Our starting design is a 66-residue helical minibinder, and its target is a sequence listed as bacterial DNA-directed RNA polymerase subunit beta, possibly a single domain.

Target: MDVTLAAAQQKIDILTVVDTETVKAYWNKSSPSRTPSQDPQSPTGLDHNNKFMICTGSRGIISGQGTGDLSFRANVGDTVGFVGTSAYNNEIDAVIIYKIKKFSGTDVFNQFNANVYVRKEAVQPDPNSETRDGLPALHVPTNFSSFEASVRQSGTEGFGVCFALYTLADNGQRQDLYGYFWWDPTITVA

Starting design: SMSKEEKLYKALAKMFGYPNVEEARKRINPKELESLRKAIKELHKRFPGSKLIKELLEALEEYFSS

Predicted starting complex, target first:
Amino acid sequence: MDVTLAAAQQKIDILTVVDTETVKAYWNKSSPSRTPSQDPQSPTGLDHNNKFMICTGSRGIISGQGTGDLSFRANVGDTVGFVGTSAYNNEIDAVIIYKIKKFSGTDVFNQFNANVYVRKEAVQPDPNSETRDGLPALHVPTNFSSFEASVRQSGTEGFGVCFALYTLADNGQRQDLYGYFWWDPTITVA
Amino acid sequence: SMSKEEKLYKALAKMFGYPNVEEARKRINPKELESLRKAIKELHKRFPGSKLIKELLEALEEYFSS
């Protein structure tokens, strides 16, 4: 078994940036047909617009970097992780991906599983720093999550990707549930 | 230089949610940086008020500056 090459197994990260303002502009509760789902088992379906996948750690981007349909090179055994965010680092609107399942196409990936963990001493800017620039940083427990799967074979697979959208409350401190949504991006592995 | 590179990997760590620069260096394929620059440039046009996206774009542009 050859264990010598760093490229024998890659950890590939896909960050999905959601344009939450555009999603909310349509799903604004103005009618029953525009009311976003409050049930995580029955999320509201979206098209491929307004969600942007940014990939790093692949063996080469083929197409679709920063789009709703992504294609890249990977080997069998490479792992892929999915993380979602608003365009504003979840500071105002926040996105949490909570389910990924196969929807169509080839079995490119093994099953996606949630990976939720804490880093006890992750860095955050200090709002009370003497220079008021955030330094020196705080080292505090910070939660991280991703959905992870290994590559099984090349091909094109479509996924149901489900996310919860939260929005900042009027008090400026609490993020309240806005709704549950899903869309079906495609990923091609060559 | 190393200063441009460190600034870039700090911005990448922030964007991708890595806990530090060391983890970002392990996870990011430097051959993808040009495709990232192009994608982030388009995202900046869409989200001009995003400090996160702007900071990463500035770091990428400095890294590739000539």
């Amino acid at each position: 078994m050859d264990v010598t090459l760093a490229a024998a197994q890659q950890k590939i990260d896909i960050l999905t940036v959601v344009d939450t303002e555009t999603v909310k502009a349509y799903w604004n509760k103005s009618s029953p047909s525009r009311t976003p789902s409050q049930d995580p088992q029955s999320p509201t379906g979206l098209d491929h617009n307004n969600k942007f996948m940014i990939c790093t750690g692949s063996r080469g981007i083929i197409s679709g970097q920063g789009t709703g349909d992504l294609s890249f090179r990977a080997n069998v055994g490479d792992t892929v992780g999915f993380v979602g965010t608003s365009a504003y680092n979840n500071e105002i609107d926040a996105v949490i991906i909570y389910k990924i399942k196969k929807f169509s196409g080839t079995d490119v990936f093994n099953q996606f599983n949630a990976n939720v963990y804490v880093r006890k001493e992750a860095v955050q800017p200090d709002p009370n720093s003497e220079t008021r620039d955030g330094l020196p940083a705080l080292h505090v427990p910070t939660n991280f999550s991703s959905f992870e799967a290994s590559v099984r074979q090349s091909g094109t697979e479509g996924f149901g990707v489900c996310f919860a959208l939260y929005t900042l409350a009027d008090n400026g401190q609490r993020q309240d549930l806005y709704g549950y949504f899903w869309w079906d991006p495609t990923i091609t592995v060559a | 230089s190393m200063s441009k590179e460190e600034k870039l990997y700090k911005a990448l760590a922030k964007m991708f949610g890595y806990p530090n620069v060391e983890e970002a260096r392990k996870r990011i394929n430097p051959k993808e940086l040009e495709s990232l620059r192009k994608a982030i440039k388009e995202l900046h046009k869409r989200f001009p008020g995003s400090k996160l996206i702007k900071e990463l774009l500035e770091a990428l542009e400095e890294y590739f500056s000539s």

The binder lies across the target's strands and neighbouring loops. Its Met15, Phe16, Leu43 and Phe47 cover a hydrophobic patch that includes the target's Leu15, Phe52 and Ile54. Around this patch, binder Arg27 and Arg46 form salt bridges with target Asp13 and Asp19, respectively, while binder Glu32 reaches the target's Thr56 and the loop after it. Every structure here is computed, and effects on binding are read from those models rather than measured.

## Round 1: Met15

We begin with M15F, in the binder's first helix, which is predicted to boost binding. Methionine rests against the target's Leu15; phenylalanine keeps that contact and also reaches target Ile54. The broader ring probably covers the hydrophobic patch more fully. This becomes our working design.

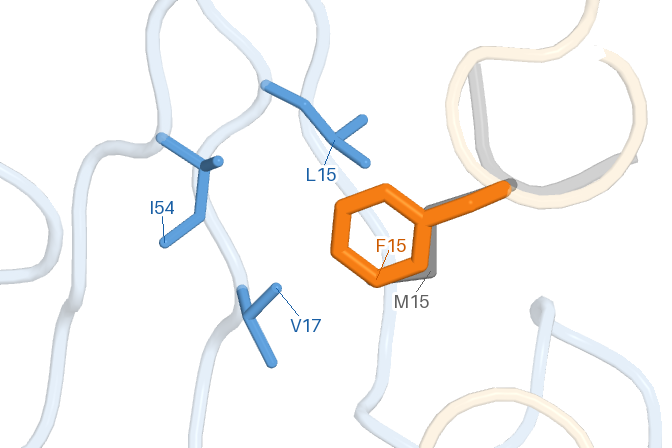
M15F near target Leu15, Val17 and Ile54, with the old side chain gray, the new one orange and target residues blue. The close-ups each come from a single predicted structure, whose polar contacts are dashed; the text follows the consensus of the predictions, so the two can differ.

## Round 2: Glu32

E32Q, in the third helix, is predicted to diminish binding sharply. Glutamate hydrogen-bonds to the target's Thr56 and Ser58 and to the backbone at Gly57 and Ser58. Glutamine is nearly the same shape, yet no reliable complex emerges. That suggests the loop prefers a negatively charged hydrogen-bond acceptor, so glutamate stays.

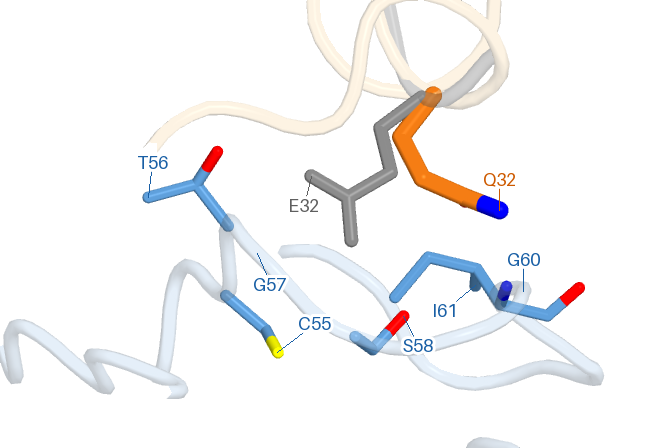
E32Q laid onto the earlier pose, near target Thr56, Gly57, Ser58 and Ile61.

## Round 3: Ser35

One turn along the helix, S35N is predicted to diminish binding. Both residues hydrogen-bond to the target's Gln65. Asparagine also touches target Ile61, but binder Glu32 stops packing against target Gly57. The larger side chain may disturb its neighbour's fit, and we keep serine.

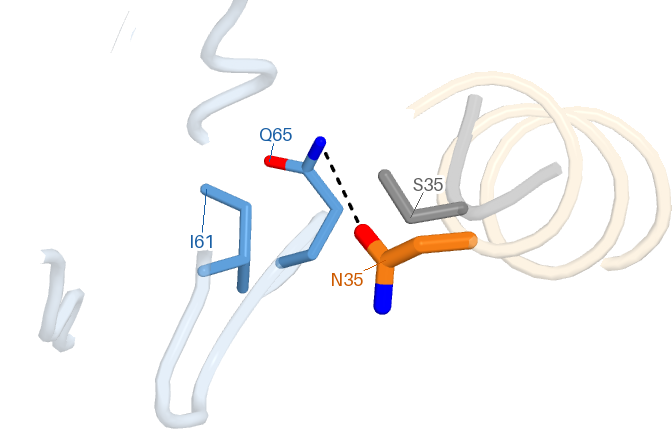
S35N beside target Ile61 and Gln65.

## Round 4: Glu32 and Gly49

With E32K/G49S, predicted binding is greatly diminished. Lysine reverses the charge facing the target's Thr56 and its loop, while serine replaces a loop glycine that only grazes target Tyr88. The model finds no convincing placement. Charge reversal is the likelier cause, though this pair cannot separate the two, and both are dropped.

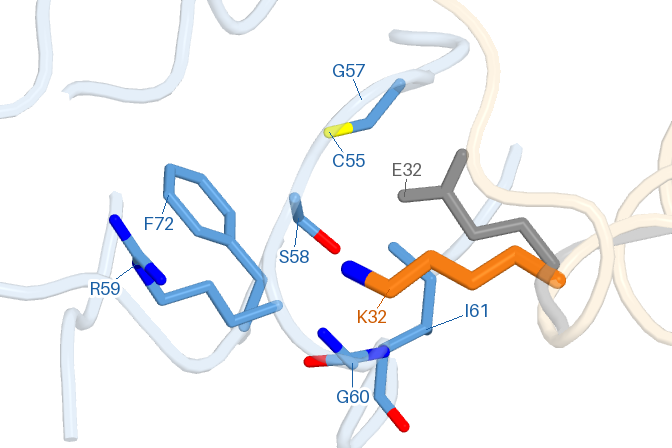
E32K laid onto the earlier pose, near target Gly57, Ser58, Arg59 and Ile61.

## Round 5: Leu36

L36I, again in the third helix, is predicted to boost binding. Leucine and isoleucine both just brush the target's Ile54, Cys55, Thr56 and Gln65, so the contacts do not explain the gain. Isoleucine joins Phe15 in the working design.

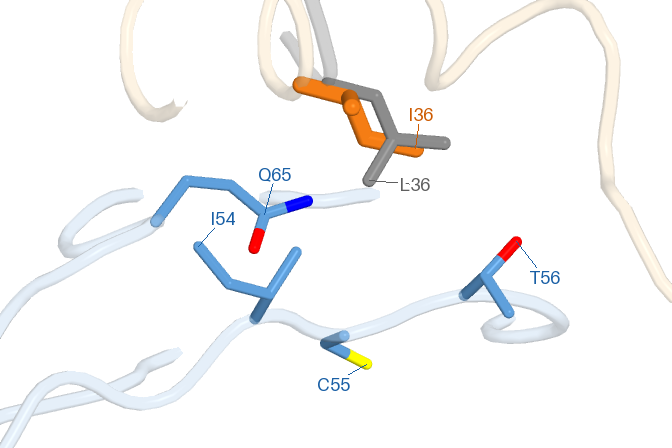
L36I near target Ile54, Cys55, Thr56 and Gln65.

## Round 6: Phe47

A large drop in binding is predicted for F47Q, in the loop after the third helix. Phenylalanine packs against the target's Asp19, Phe52 and Ala87. Glutamine adds a hydrogen bond to Asp19 but loses Phe52, and nearby contacts shift, with binder Leu43 trading target Ile54 for Val17. The new bond apparently cannot replace aromatic packing, so the ring stays.

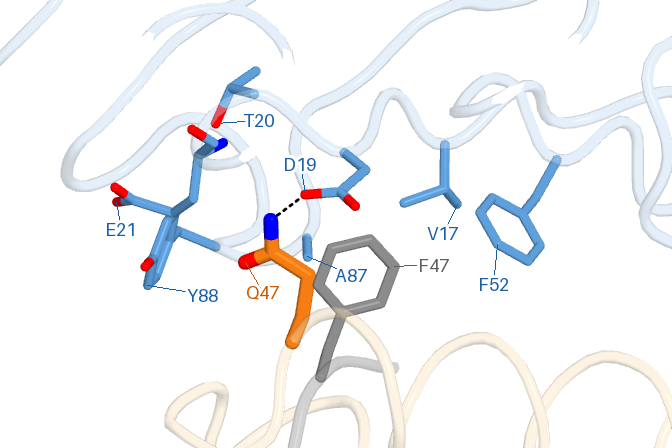
F47Q among target Asp19, Phe52, Ala87 and Tyr88.

## Round 7: Glu32 and Ile36

E32M/I36G is predicted to diminish binding severely. Methionine cannot reproduce glutamate's hydrogen bonds to the target loop, and glycine removes the side chain near target Ile54 while tending to loosen a helix. Either could explain why the binder has no dependable position, and we take neither.

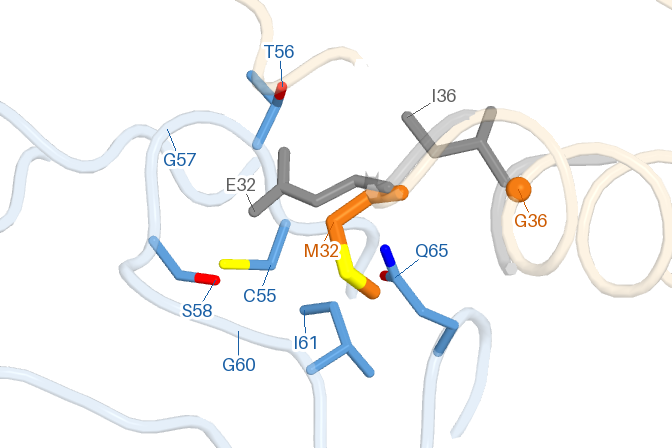
E32M and I36G laid onto the earlier pose, near target Thr56, Gly57, Ser58 and Gln65.

## Round 8: Arg27 and Ser50

Next comes R27Y/S50M, which is expected to diminish binding greatly. Arg27, in the binder's second helix, pairs with target Asp13 despite lying close to the positive Lys11. Binder Ser50 hydrogen-bonds to the backbone of target Ala87 and rests against Tyr88. The changes remove a charge and a hydroxyl at separate sites, and no trustworthy complex results. We cannot divide the blame, and both are set aside.

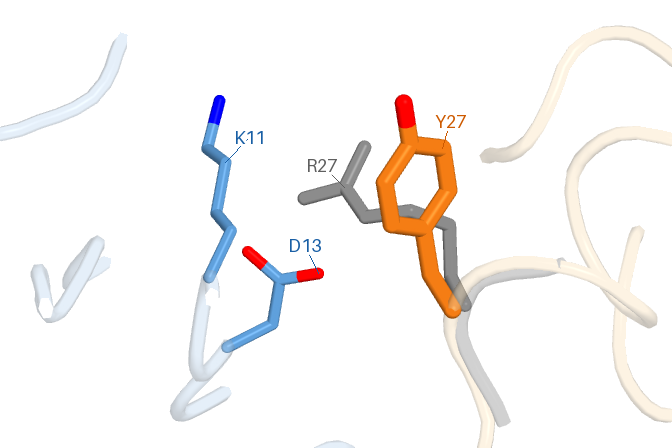
R27Y laid onto the earlier pose, beside target Lys11 and Asp13.

## Round 9: Arg27 and Glu32

For R27N/E32D, the prediction is strongly diminished binding. Asparagine cannot form the salt bridge to target Asp13, and aspartate keeps glutamate's charge but has less reach toward the target loop. The placement is too uncertain to show new contacts, and the working design stands.

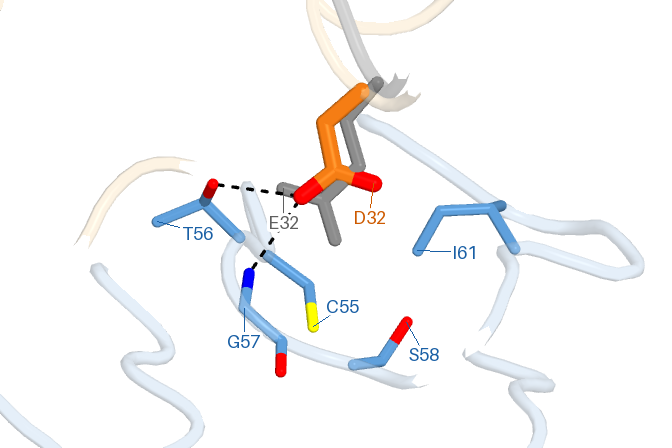
E32D near target Thr56, Gly57, Ser58 and Ile61.

## Round 10: Tyr18

Y18H, in the loop after the first helix, is predicted to diminish binding. Histidine hydrogen-bonds to target Asp13 just as tyrosine does, and binder Arg27 even gains a backbone hydrogen bond with target Gly57. The contacts leave the loss unexplained, and tyrosine is retained.

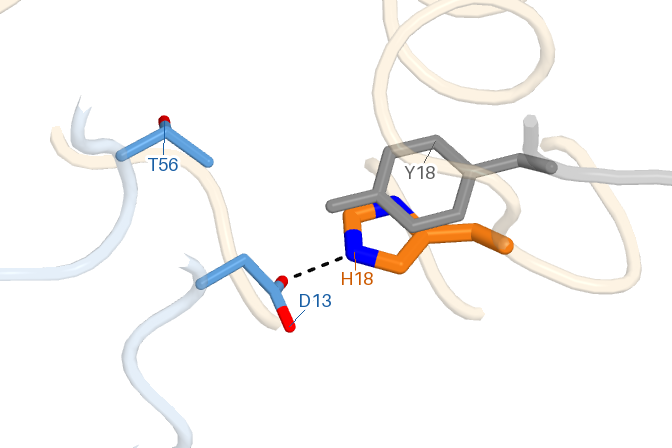
Y18H with target Asp13 and Thr56.

## Round 11: Gly49

G49A leaves predicted binding essentially unchanged. Like glycine, alanine only skims the target's Tyr88, so its methyl group seems to have little to do. We stay with glycine.

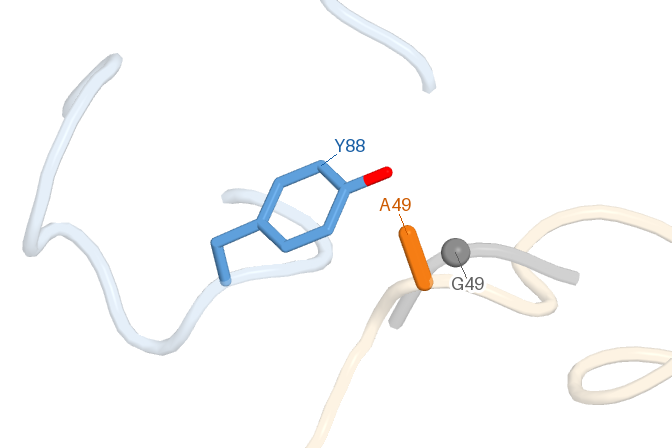
G49A near target Tyr88.

## Round 12: Glu32 and Arg46

Binding is predicted to diminish steeply with E32N/R46M. Asparagine removes the negative charge at the target loop. Further along the third helix, arginine pairs with target Asp19, hydrogen-bonds to Asn50 and packs against Phe52; methionine could supply only the packing. No credible arrangement is found, and either loss could be responsible. Neither change is kept.

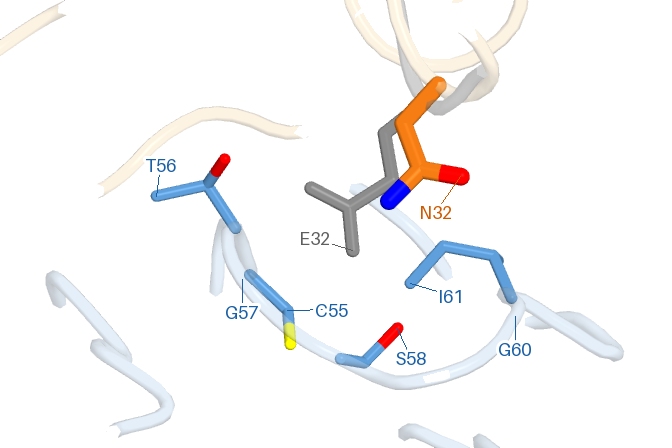
E32N laid onto the earlier pose, near target Thr56, Gly57, Ser58 and Ile61.

## Round 13: Glu32 and Leu52

E32D/L52V is predicted to boost binding. Aspartate keeps the hydrogen bonds to target Thr56 and the Gly57 backbone, but gives up Ser58 and Ile61. In the binder's fourth helix, leucine packs against target Asn89, whereas valine barely reaches it or Ala87. Binder Leu43 also loses target Ile54.

These thinner contacts do not explain the gain, and neither change can claim it alone. Still, aspartate can be accommodated, which points toward R27N as the trouble in round 9. Both changes enter the working design.

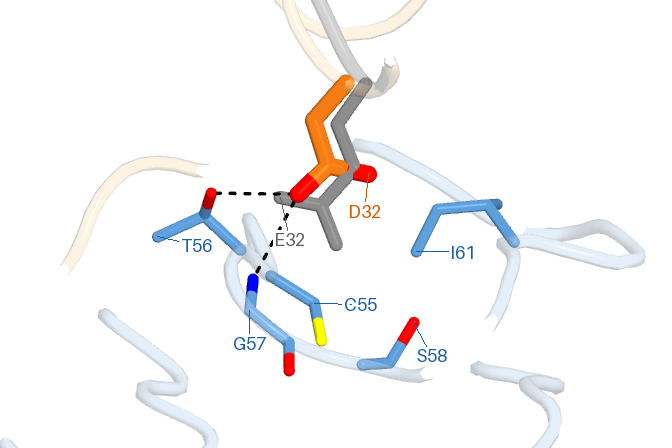
E32D facing target Thr56, Gly57, Ser58 and Ile61.

## Round 14: Ile28

In the loop after the second helix, I28F is predicted to diminish binding. Both side chains lie against target Thr56, and binder Ile36 now packs on target Ile54. No lost contact accounts for the result, though the ring may fit this loop less well. Isoleucine remains.

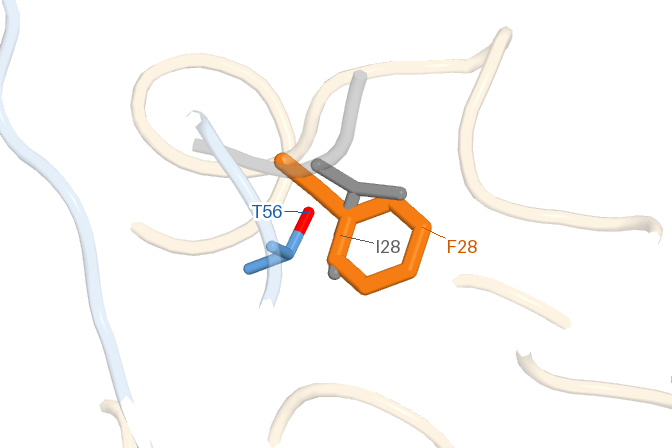
I28F against target Thr56.

## Round 15: Arg27 and Ile36

Combining R27F/I36M greatly diminishes predicted binding. Phenylalanine still packs against target Lys11, but the salt bridge to Asp13 is gone. Methionine packs against target Ile54, as binder Leu43 once again does. Taken with rounds 8 and 9, this suggests the salt bridge matters more than the added packing, although Arg27 is never changed alone. We discard the pair.

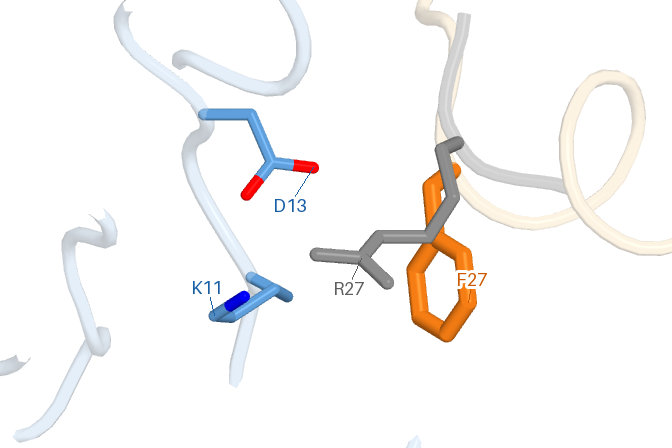
R27F beside target Lys11 and Asp13.

## Round 16: Val52

V52Q is predicted to diminish binding. Glutamine restores the packing against target Asn89 that leucine had and valine largely lacks. Touching Asn89 therefore seems no advantage in itself, and a compact nonpolar residue may suit this spot better. Valine stays.

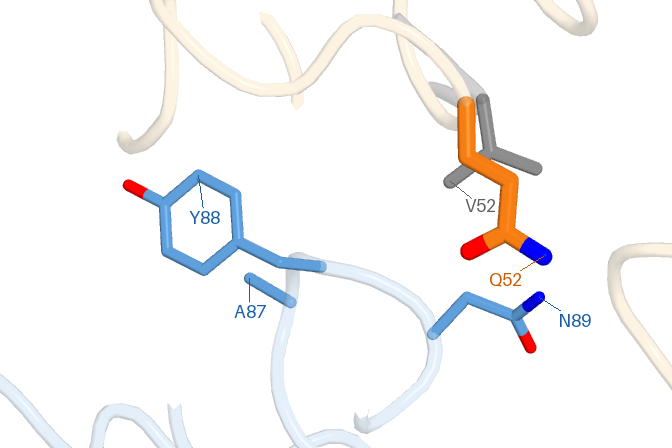
V52Q near target Ala87, Tyr88 and Asn89.

## Round 17: Gly49

With G49N, predicted binding holds about steady. Asparagine has only glycine's marginal contact with target Tyr88, and binder Ile53 slips off target Ala87 at no evident cost. The position appears tolerant, and we keep glycine.

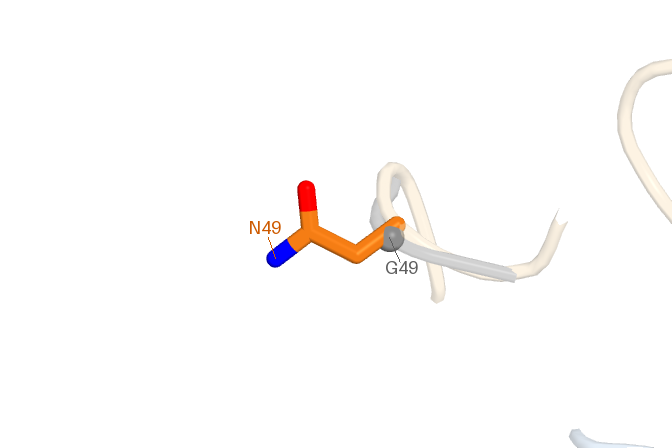
G49N, with no target residue close enough to be drawn.

## What the target asks for

The best design comes from round 13 and carries M15F/E32D/L36I/L52V. Its interface is modelled with confidence, and it is predicted to bind far better than the starting design.

Final design: SMSKEEKLYKALAKFFGYPNVEEARKRINPKDLESIRKAIKELHKRFPGSKVIKELLEALEEYFSS

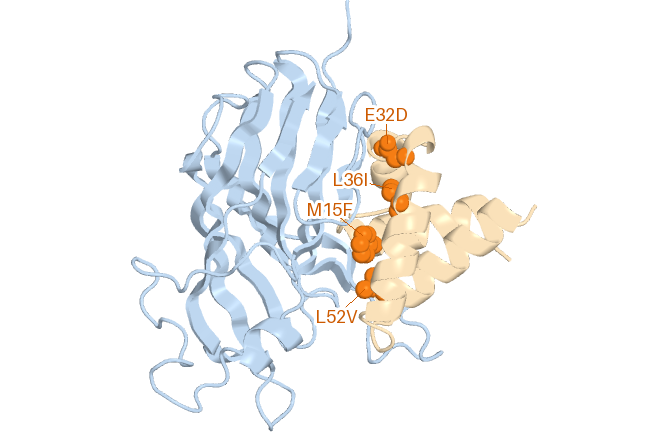
The final complex, with the target pale blue, the binder pale orange and side chains that differ from the start shown as orange spheres.

The predictions favor a hydrophobic centre with charged partners around it. They prefer phenylalanine at binder position 15, over the target's Leu15, Val17 and Ile54, and at position 47, against target Phe52. Binder Phe16 and Leu43 complete that surface, though neither is varied here.

At binder position 32, they favor an acidic side chain facing target Thr56 and its loop. Every neutral or positive replacement fares badly, although only glutamine is tested alone. They also support keeping binder Arg27 opposite target Asp13 and, more tentatively, Arg46 opposite Asp19; that evidence comes from paired changes.

Elsewhere on the binder, the models prefer Tyr18 for target Asp13, a small Ser35 for target Gln65, isoleucine at 28 and 36, and valine over glutamine at 52. Position 49 accepts alanine or asparagine without benefit. What they discourage is giving up a charge or an aromatic contact, or enlarging a side chain at the rim merely to touch more of the target.